# Designing a minibinder against a bacterial DinB-like protein

Target, a bacterial DinB-like domain-containing protein: MATPTPKEQFLDAYQREHATTMRVLRAYPPDQLDLRPHPASKTARELAWVFVLERGLGTKVYHNEFAGGVPSGKPPQPPESWDALLGALEKAHKDLGDLVRSTPDAKLSEKVKFMTGPKTLGDWSRMAFLWFMLHDEIHHRGQFSVYLRIAGGKVPSIYGPSADEPWL

Starting minibinder, 84 residues: SDDEDGEEIFDDIKDRFDDAIDNDALLNPGGLYMLYYDLSKDLDDDYELSIPYSPNDNGELVIILKLKKGNEVRSETFYVPLDN

Predicted complex (target, then binder):
């Protein structure tokens, strides 16, 4: 039995977590996209769009496009249609996955520049940044699950049973 | 309308950028990009916002907030001390 490479380990997690993210997003009622749980919070549409923006961010960081500044160009806005938003996420997910898959392991160990916190412009290996991005997706998915319950939807089982999908 | 002139728009963007830097908006890899998104999303299409940056020899990140419309360019420079 061959031990999976770091790239294979990441891609396996990347695909598994995406399937879970899509189950949560597809459960959301399309007529509640303007739900804003608190005046300081994003709407459901805005929060869901973060998943798409982060895939685009991942691609740009991968190409070291943040070394000298924020890449120029007006960022894309969320589409009105829920189906169009979910389609954009599937495409962004596939495109970043294909990029990683086509990258030699040696290149995934190379460093790129990105801001890591206040007062810190850090060097990331591409692999380290990809894992950070995946962890951030999981965090945002947890936030979105709260929106889903508030909107009257059913929260699927994620890493364990939920009130709506008990295991027993 | 007069409410959308470049000076007023830039002053608003500048204030929002300064507030975000003070509130540690750069705590995660997406922070500066999401800030750029938030600052850009309501701009008229004939405006171009850019945020070039580079470290200097004094241990600071030099950030330039730049708003362009045709031949009009407005910019402000921010100095963010780097840890390390």
């Amino acid at each position: 039995m061959a031990t999976p490479t770091p790239k294979e380990q990441f891609l396996d997690a990347y695909q598994r977590e995406h399937a879970t993210t899509m189950r949560v997003l597809r459960a959301y009622p399309p007529d509640q996209l303007d739900l804003r749980p608190h005046p300081a919070s994003k709407t459901a549409r805005e929060l869901a769009w973060v998943f798409v923006l982060e895939r685009g961010l991942g691609t740009k960081v991968y190409h070291n496009e943040f070394a000298g500044g924020v890449p120029s160009g007006k960022p894309p806005q969320p589409p009105e249609s829920w189906d169009a938003l979910l389609g954009a996420l599937e495409k962004a997910h596939k495109d970043l996955g294909d990029l990683v898959r086509s990258t030699p392991d040696a290149k995934l160990s190379e460093k790129v520049k990105f801001m890591t916190g206040p007062k810190t412009l850090g060097d990331w290996s591409r692999m380290a940044f990809l894992w950070f991005m995946l962890h951030d997706e999981i965090h945002h998915r947890g936030q979105f699950s709260v929106y889903l319950r508030i909107a009257g939807g059913k929260v699927p089982s994620i890493y364990g049973p939920s009130a709506d999908e008990p295991w027993l | 309308s007069d409410d959308e002139d470049g000076e007023e728009i830039f002053d608003d963007i500048k204030d929002r950028f300064d507030d975000a830097i003070d509130n540690d908006a750069l705590l995660n890899p997406g922070g500066l990009y999401m800030l750029y998104y938030d600052l850009s999303k309501d701009l008229d299409d004939d405006y171009e916002l850019s945020i070039p940056y580079s470290p200097n020899d004094n241990g600071e990140l030099v950030i330039i907030l730049k708003l362009k419309k045709g031949n009009e360019v407005r910019s402000e420079t921010f100095y963010v001390p780097l840890d390390n």

The target site combines a helical surface (Trp49, Leu53, Leu57), a loop rich in glycine and proline (Phe66 to Pro78), and two strands with their connecting turn (Phe114 to Trp124). The binder meets it with its second helix, second strand and several loops.

All structures and binding outcomes here are computed; none comes from a measurement. Each trial makes mutations in the parent, the best binder so far.

## Along the target's glycine-rich loop

Problem 1. What does Leu32→Arg + Glu48→Leu do?

Solution. Predicted binding is much weaker, so the parent stays. Binder Leu32, in the second helix, rests against target Val70, while Glu48, in the first strand, grazes target Ser72. The mutant cannot be placed reliably. Arginine's charge may suit the nonpolar valine poorly, but neither mutation is tested alone.

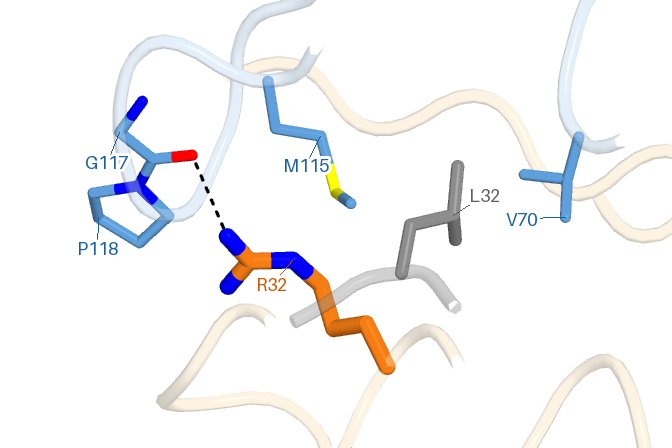
Leu32→Arg, with the old side chain gray, the new one orange, and target Val70, Met115, Gly117 and Pro118 blue. Here and below, any dashes link polar atoms that lie close in one sampled model; some don't hold up in repeat predictions, and the text doesn't count them.

Problem 2. How does Tyr33→Leu + Tyr53→Thr fare?

Solution. Predicted binding is greatly reduced. In the parent, helical Tyr33 lies against target Leu57 and Phe66. Binder Tyr53, on the second strand, touches target Gly68, Gly69 and Leu121 and hydrogen-bonds to the backbone of Phe66 and Gly68. No dependable complex emerges, perhaps because the smaller side chains cannot cover the same surface.

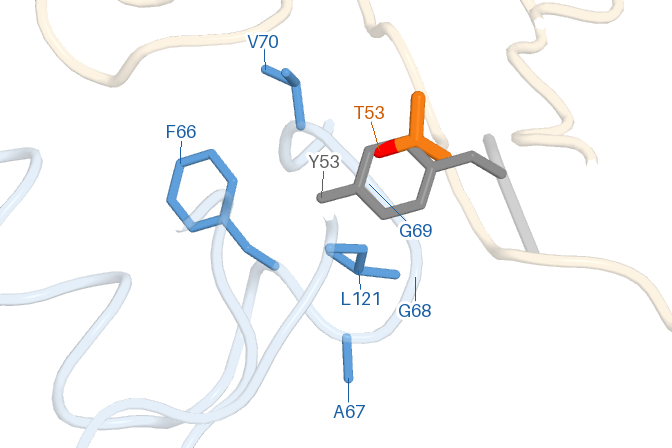
Tyr53→Thr beside target Phe66 to Val70 and Leu121.

Problem 3. What follows from Leu26→Glu + Tyr53→His?

Solution. The pair makes predicted binding much weaker. Binder Leu26, in a loop, only brushes target Met115, Gly117 and Pro118, so Tyr53 seems the greater loss. Histidine is aromatic but may be too short to replace the hydroxyl's bond to target Phe66, although the mutant's placement is too uncertain to tell.

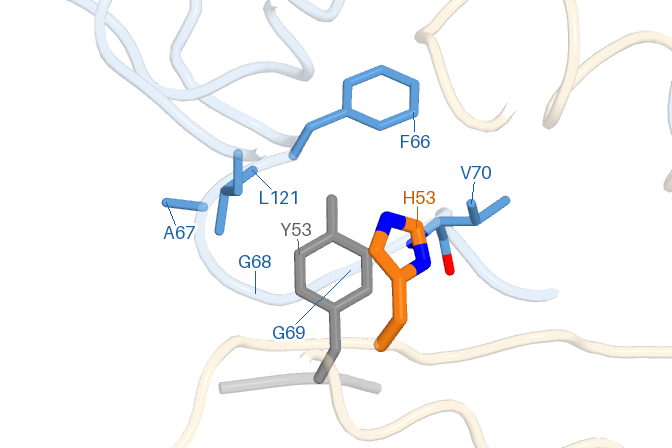
Tyr53→His with target Phe66 to Val70 and Leu121.

Problem 4. What is the effect of Leu26→Arg + Tyr33→Arg?

Solution. Predicted binding is sharply reduced, with no trustworthy bound arrangement. Binder Leu26 has little contact to lose, whereas Tyr33 faces hydrophobic target Leu57 and Phe66, probably an awkward setting for a charge.

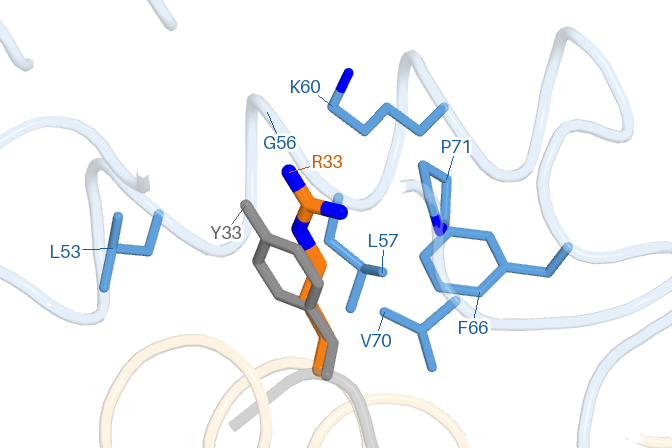
Tyr33→Arg among target Leu53, Leu57, Lys60 and Phe66.

Problem 5. How does Tyr33→Leu + Leu61→Gln compare with the parent?

Solution. Its predicted binding is far weaker, and its position on the target is unresolved. Binder Leu61, on the third strand, hardly reaches target Leu121. Both pairs containing Tyr33→Leu fare alike, suggesting that hydrophobicity alone is not enough beside target Leu57 and Phe66.

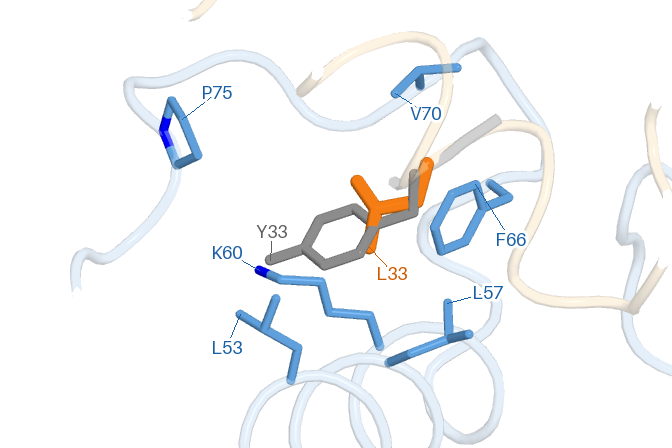
Tyr33→Leu near target Leu57, Lys60, Phe66 and Pro75.

## The binder's second helix and its neighbours

Problem 6. What happens with Leu27→Phe + Ser40→Thr?

Solution. Predicted binding is much stronger, and this design becomes the parent. In the binder's loop, Leu27 touches target Pro118; phenylalanine also reaches Met115 and Lys119, plausibly because its broad ring spans more of the turn. Helical position 40 trades packing against target Pro75 for a backbone hydrogen bond to Lys74. Binder Tyr33 also gains target Lys60 and Pro75. Neither mutation can be credited alone.

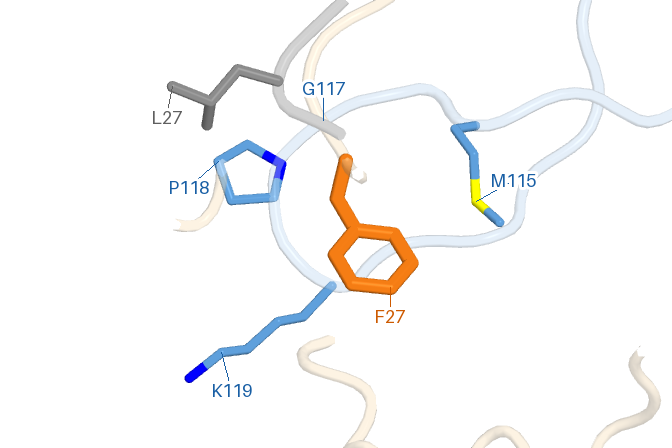
Leu27→Phe beside target Met115, Gly117, Pro118 and Lys119.

Problem 7. What does Asp24→Lys + Tyr37→Lys do?

Solution. It greatly reduces predicted binding. The binder's helical Tyr37 contacts target Trp49, Leu53 and Pro75, but lysine keeps only Pro75, probably lacking the flat face this nonpolar patch favors. Loop position 24 loses its faint touch on target Lys119. Binder Phe27, Tyr33 and Met34 also part from target Met115, Pro75 and Leu53, respectively.

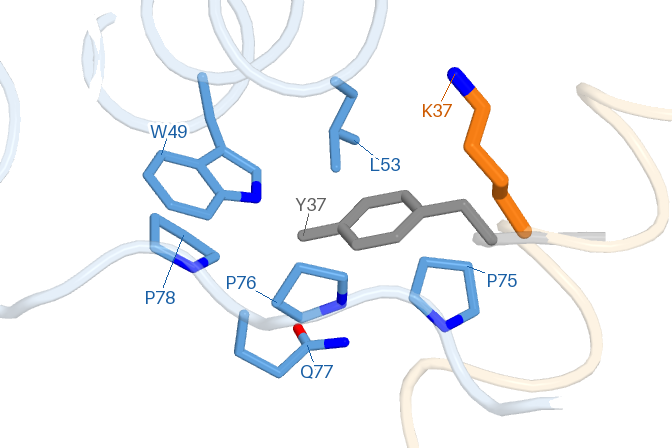
Tyr37→Lys with target Trp49, Leu53 and Pro75 to Pro78.

Problem 8. How does Thr40→Ser + Lys41→Trp turn out?

Solution. Predicted binding is much weaker. The binder's helical Lys41 forms a salt bridge with target Glu46, which tryptophan exchanges for packing against Gln77 and Pro78. Serine returns to target Pro75 and drops the bond to Lys74. Elsewhere, contacts with target Trp49, Lys60 and Trp124 disappear, though binder Leu32 gains target Met115. The salt bridge may matter, but so may the reversal at position 40.

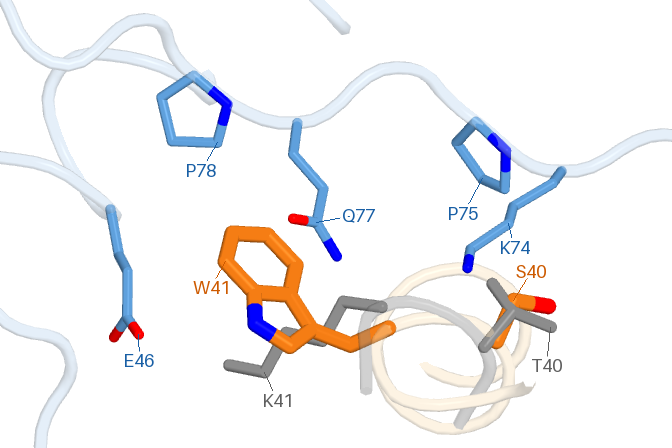
Thr40→Ser + Lys41→Trp near target Glu46, Lys74, Pro75, Gln77 and Pro78.

Problem 9. What comes of Tyr36→Glu + Tyr53→Phe?

Solution. Predicted binding is heavily reduced, leaving no reliable complex to inspect. The binder's helical Tyr36 covers target Val70 and Pro75, unlikely partners for a carboxylate. Phenylalanine at 53 lacks the hydroxyl that bonds to the backbone of target Phe66. Either change, or both, could be responsible.

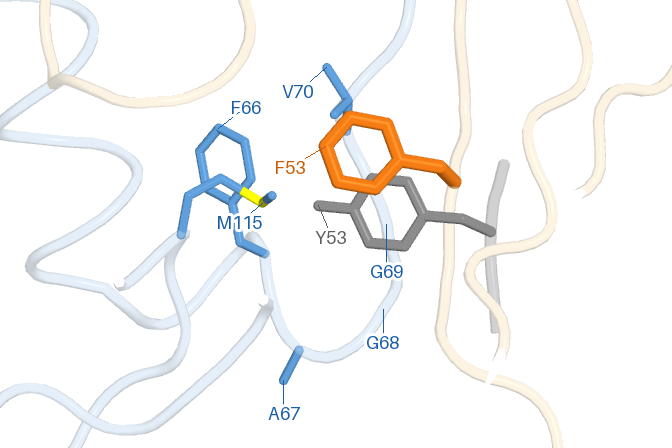
Tyr53→Phe alongside target Phe66 to Val70 and Met115.

Problem 10. What is the result of Leu32→Ile + Tyr33→Thr?

Solution. Predicted binding is weaker. Isoleucine keeps target Val70 and adds Met115, while threonine holds target Leu57 and Phe66 but loses Lys60 and Pro75, presumably through shorter reach. Binder Met34 and Tyr37 lose target Leu53 and Trp49, respectively. The contacts do not explain why this design stays placed when those with Leu33 do not.

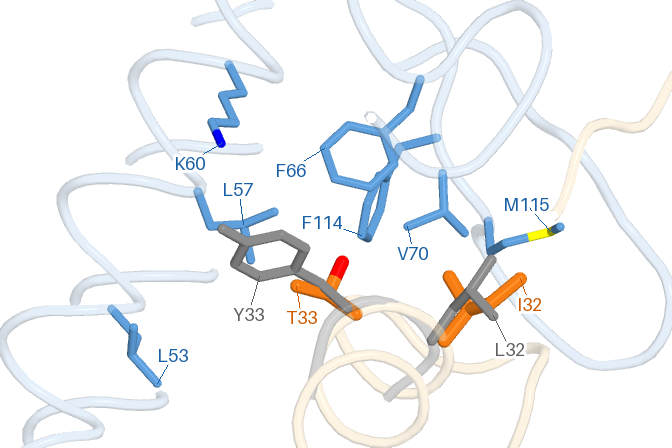
Leu32→Ile + Tyr33→Thr amid target Leu57, Lys60, Phe66, Val70 and Met115.

## Across the target's turn and helical face

Problem 11. How does Phe27→Tyr + Tyr36→Ser fare?

Solution. These mutations reduce predicted binding. Position 27 keeps target Pro118 but loses Met115 and Lys119, perhaps because the hydroxyl shifts the ring. Small Ser36 only skims target Val70 and Pro75, and binder Leu32 loses Val70 too. New contacts from binder Leu26, Thr40 and Glu48 to target Met115, Lys74 and Ser72, respectively, apparently do not compensate.

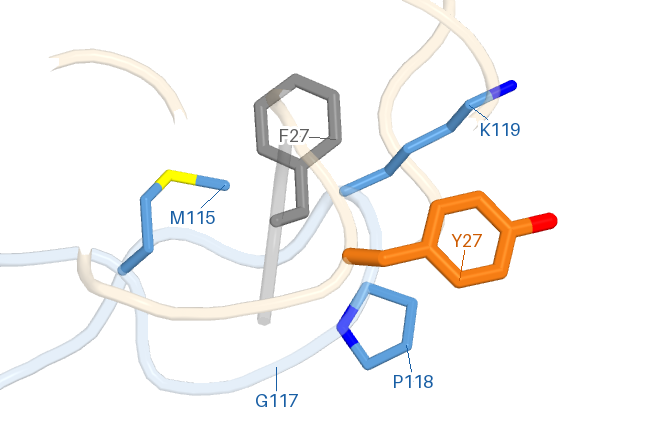
Phe27→Tyr next to target Met115, Gly117, Pro118 and Lys119.

Problem 12. What follows from Lys14→Arg + Leu26→Ala?

Solution. Predicted binding is improved, and both mutations join the parent. Neither position 14, in the first helix, nor loop position 26 has a lasting target contact before or after, so direct contacts do not explain the gain. The binder may settle differently: its Phe27 swaps packing on target Pro118 for a backbone hydrogen bond with Lys119, its Pro29 reaches target Gly117, and its Met34 reaches target Val50.

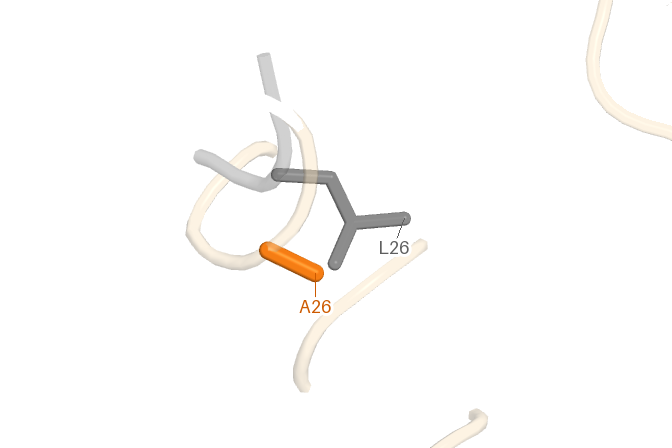
Leu26→Ala, with no target residue near enough to draw.

Problem 13. What does Tyr33→Lys + Leu82→Glu do?

Solution. Predicted binding becomes far weaker, and the binder has no convincing placement. Its Tyr33 sits among target Leu57, Lys60, Phe66 and Pro75, where lysine would probably meet both nonpolar surface and a like charge. Binder Leu82, near the chain's end, only grazes target Lys119 and Leu121, though its replacement may contribute.

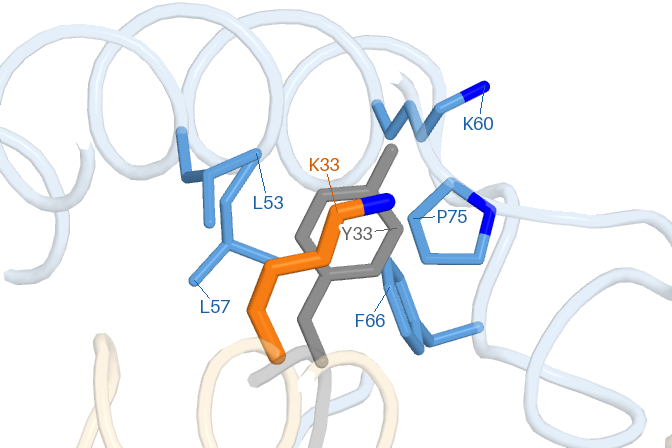
Tyr33→Lys among target Leu53, Leu57, Lys60, Phe66 and Pro75.

Problem 14. What happens with Asn28→Val + Met34→Ala?

Solution. The result is weaker predicted binding. The binder's helical Met34 reaches target Val50 and Leu53, a hydrophobic patch that alanine seems too short to touch. Loop position 28 goes from brushing target Met115, Gly117 and Pro118 to brushing Met115 alone. Binder Tyr37 gains a hydrogen bond to target Gln77, apparently too little to offset the losses.

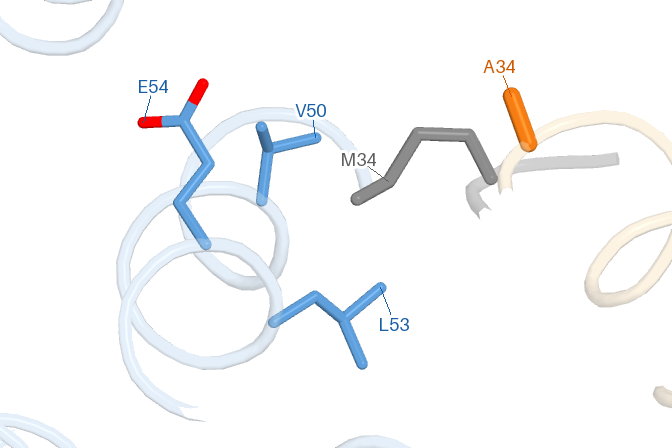
Met34→Ala facing target Val50, Leu53 and Glu54.

Problem 15. How does Asp18→Ala + Ala26→Phe compare with the parent?

Solution. Predicted binding is stronger, and both mutations are kept. Phenylalanine at 26 rests on target Met115, where alanine has no lasting contact; aromatic rings often pair well with methionine. Binder Phe27 gains target Pro118 and Thr120 but loses its backbone bond to Lys119. Binder Leu32 gains target Phe114, while binder Pro29 leaves target Thr116 and Gly117. Position 18, in the first helix, makes no steady contact either way, so the new ring is the likelier cause, though it is not tested alone.

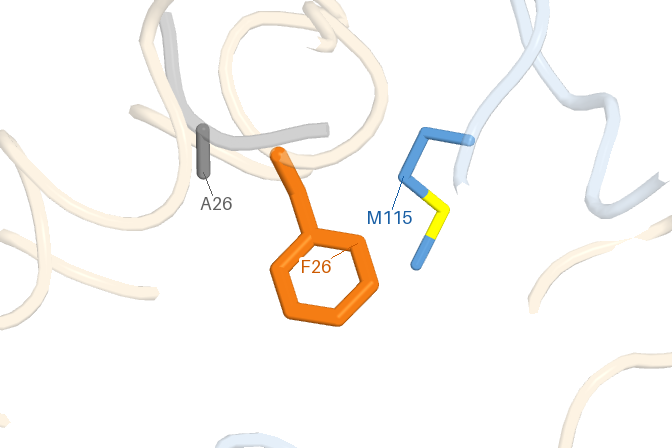
Ala26→Phe beside target Met115.

## The whole interface

The best design carries Lys14→Arg + Asp18→Ala + Leu26→Phe + Leu27→Phe + Ser40→Thr. Its predicted binding is much stronger than the starting design's, and its interface is modelled with confidence.

Its sequence: SDDEDGEEIFDDIRDRFADAIDNDAFFNPGGLYMLYYDLTKDLDDDYELSIPYSPNDNGELVIILKLKKGNEVRSETFYVPLDN

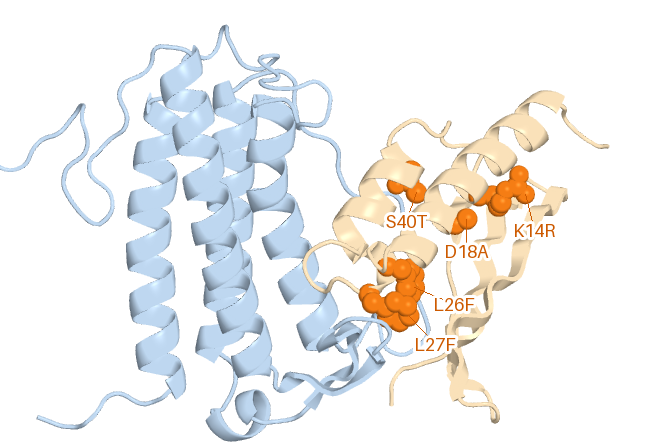
The final complex, with the target pale blue, the binder pale orange and side chains that differ from the start as orange spheres.

Because mutations come in pairs, preferences at single positions are inferences. The predictions favor large aromatic or nonpolar side chains along the binder's second helix: Leu32 and Tyr36 over target Val70, Tyr33 against target Leu57 and Phe66, Met34 on target Val50 and Leu53, and Tyr37 by target Trp49. In the preceding loop they favor Phe26 and Phe27 around target Met115. Binder Pro29, never mutated, sits against target Phe114, Trp124 and Phe132.

The favored designs also keep polar anchors: binder Tyr53 hydrogen-bonds to the backbone of the target's glycine-rich loop, and binder Lys41 pairs with target Glu46. The predictions argue against charges at binder positions 32, 33, 36 and 37, against shrinking 33, 34 or 36, and against giving up the hydroxyl-bearing ring at 53 or the positive charge at 41.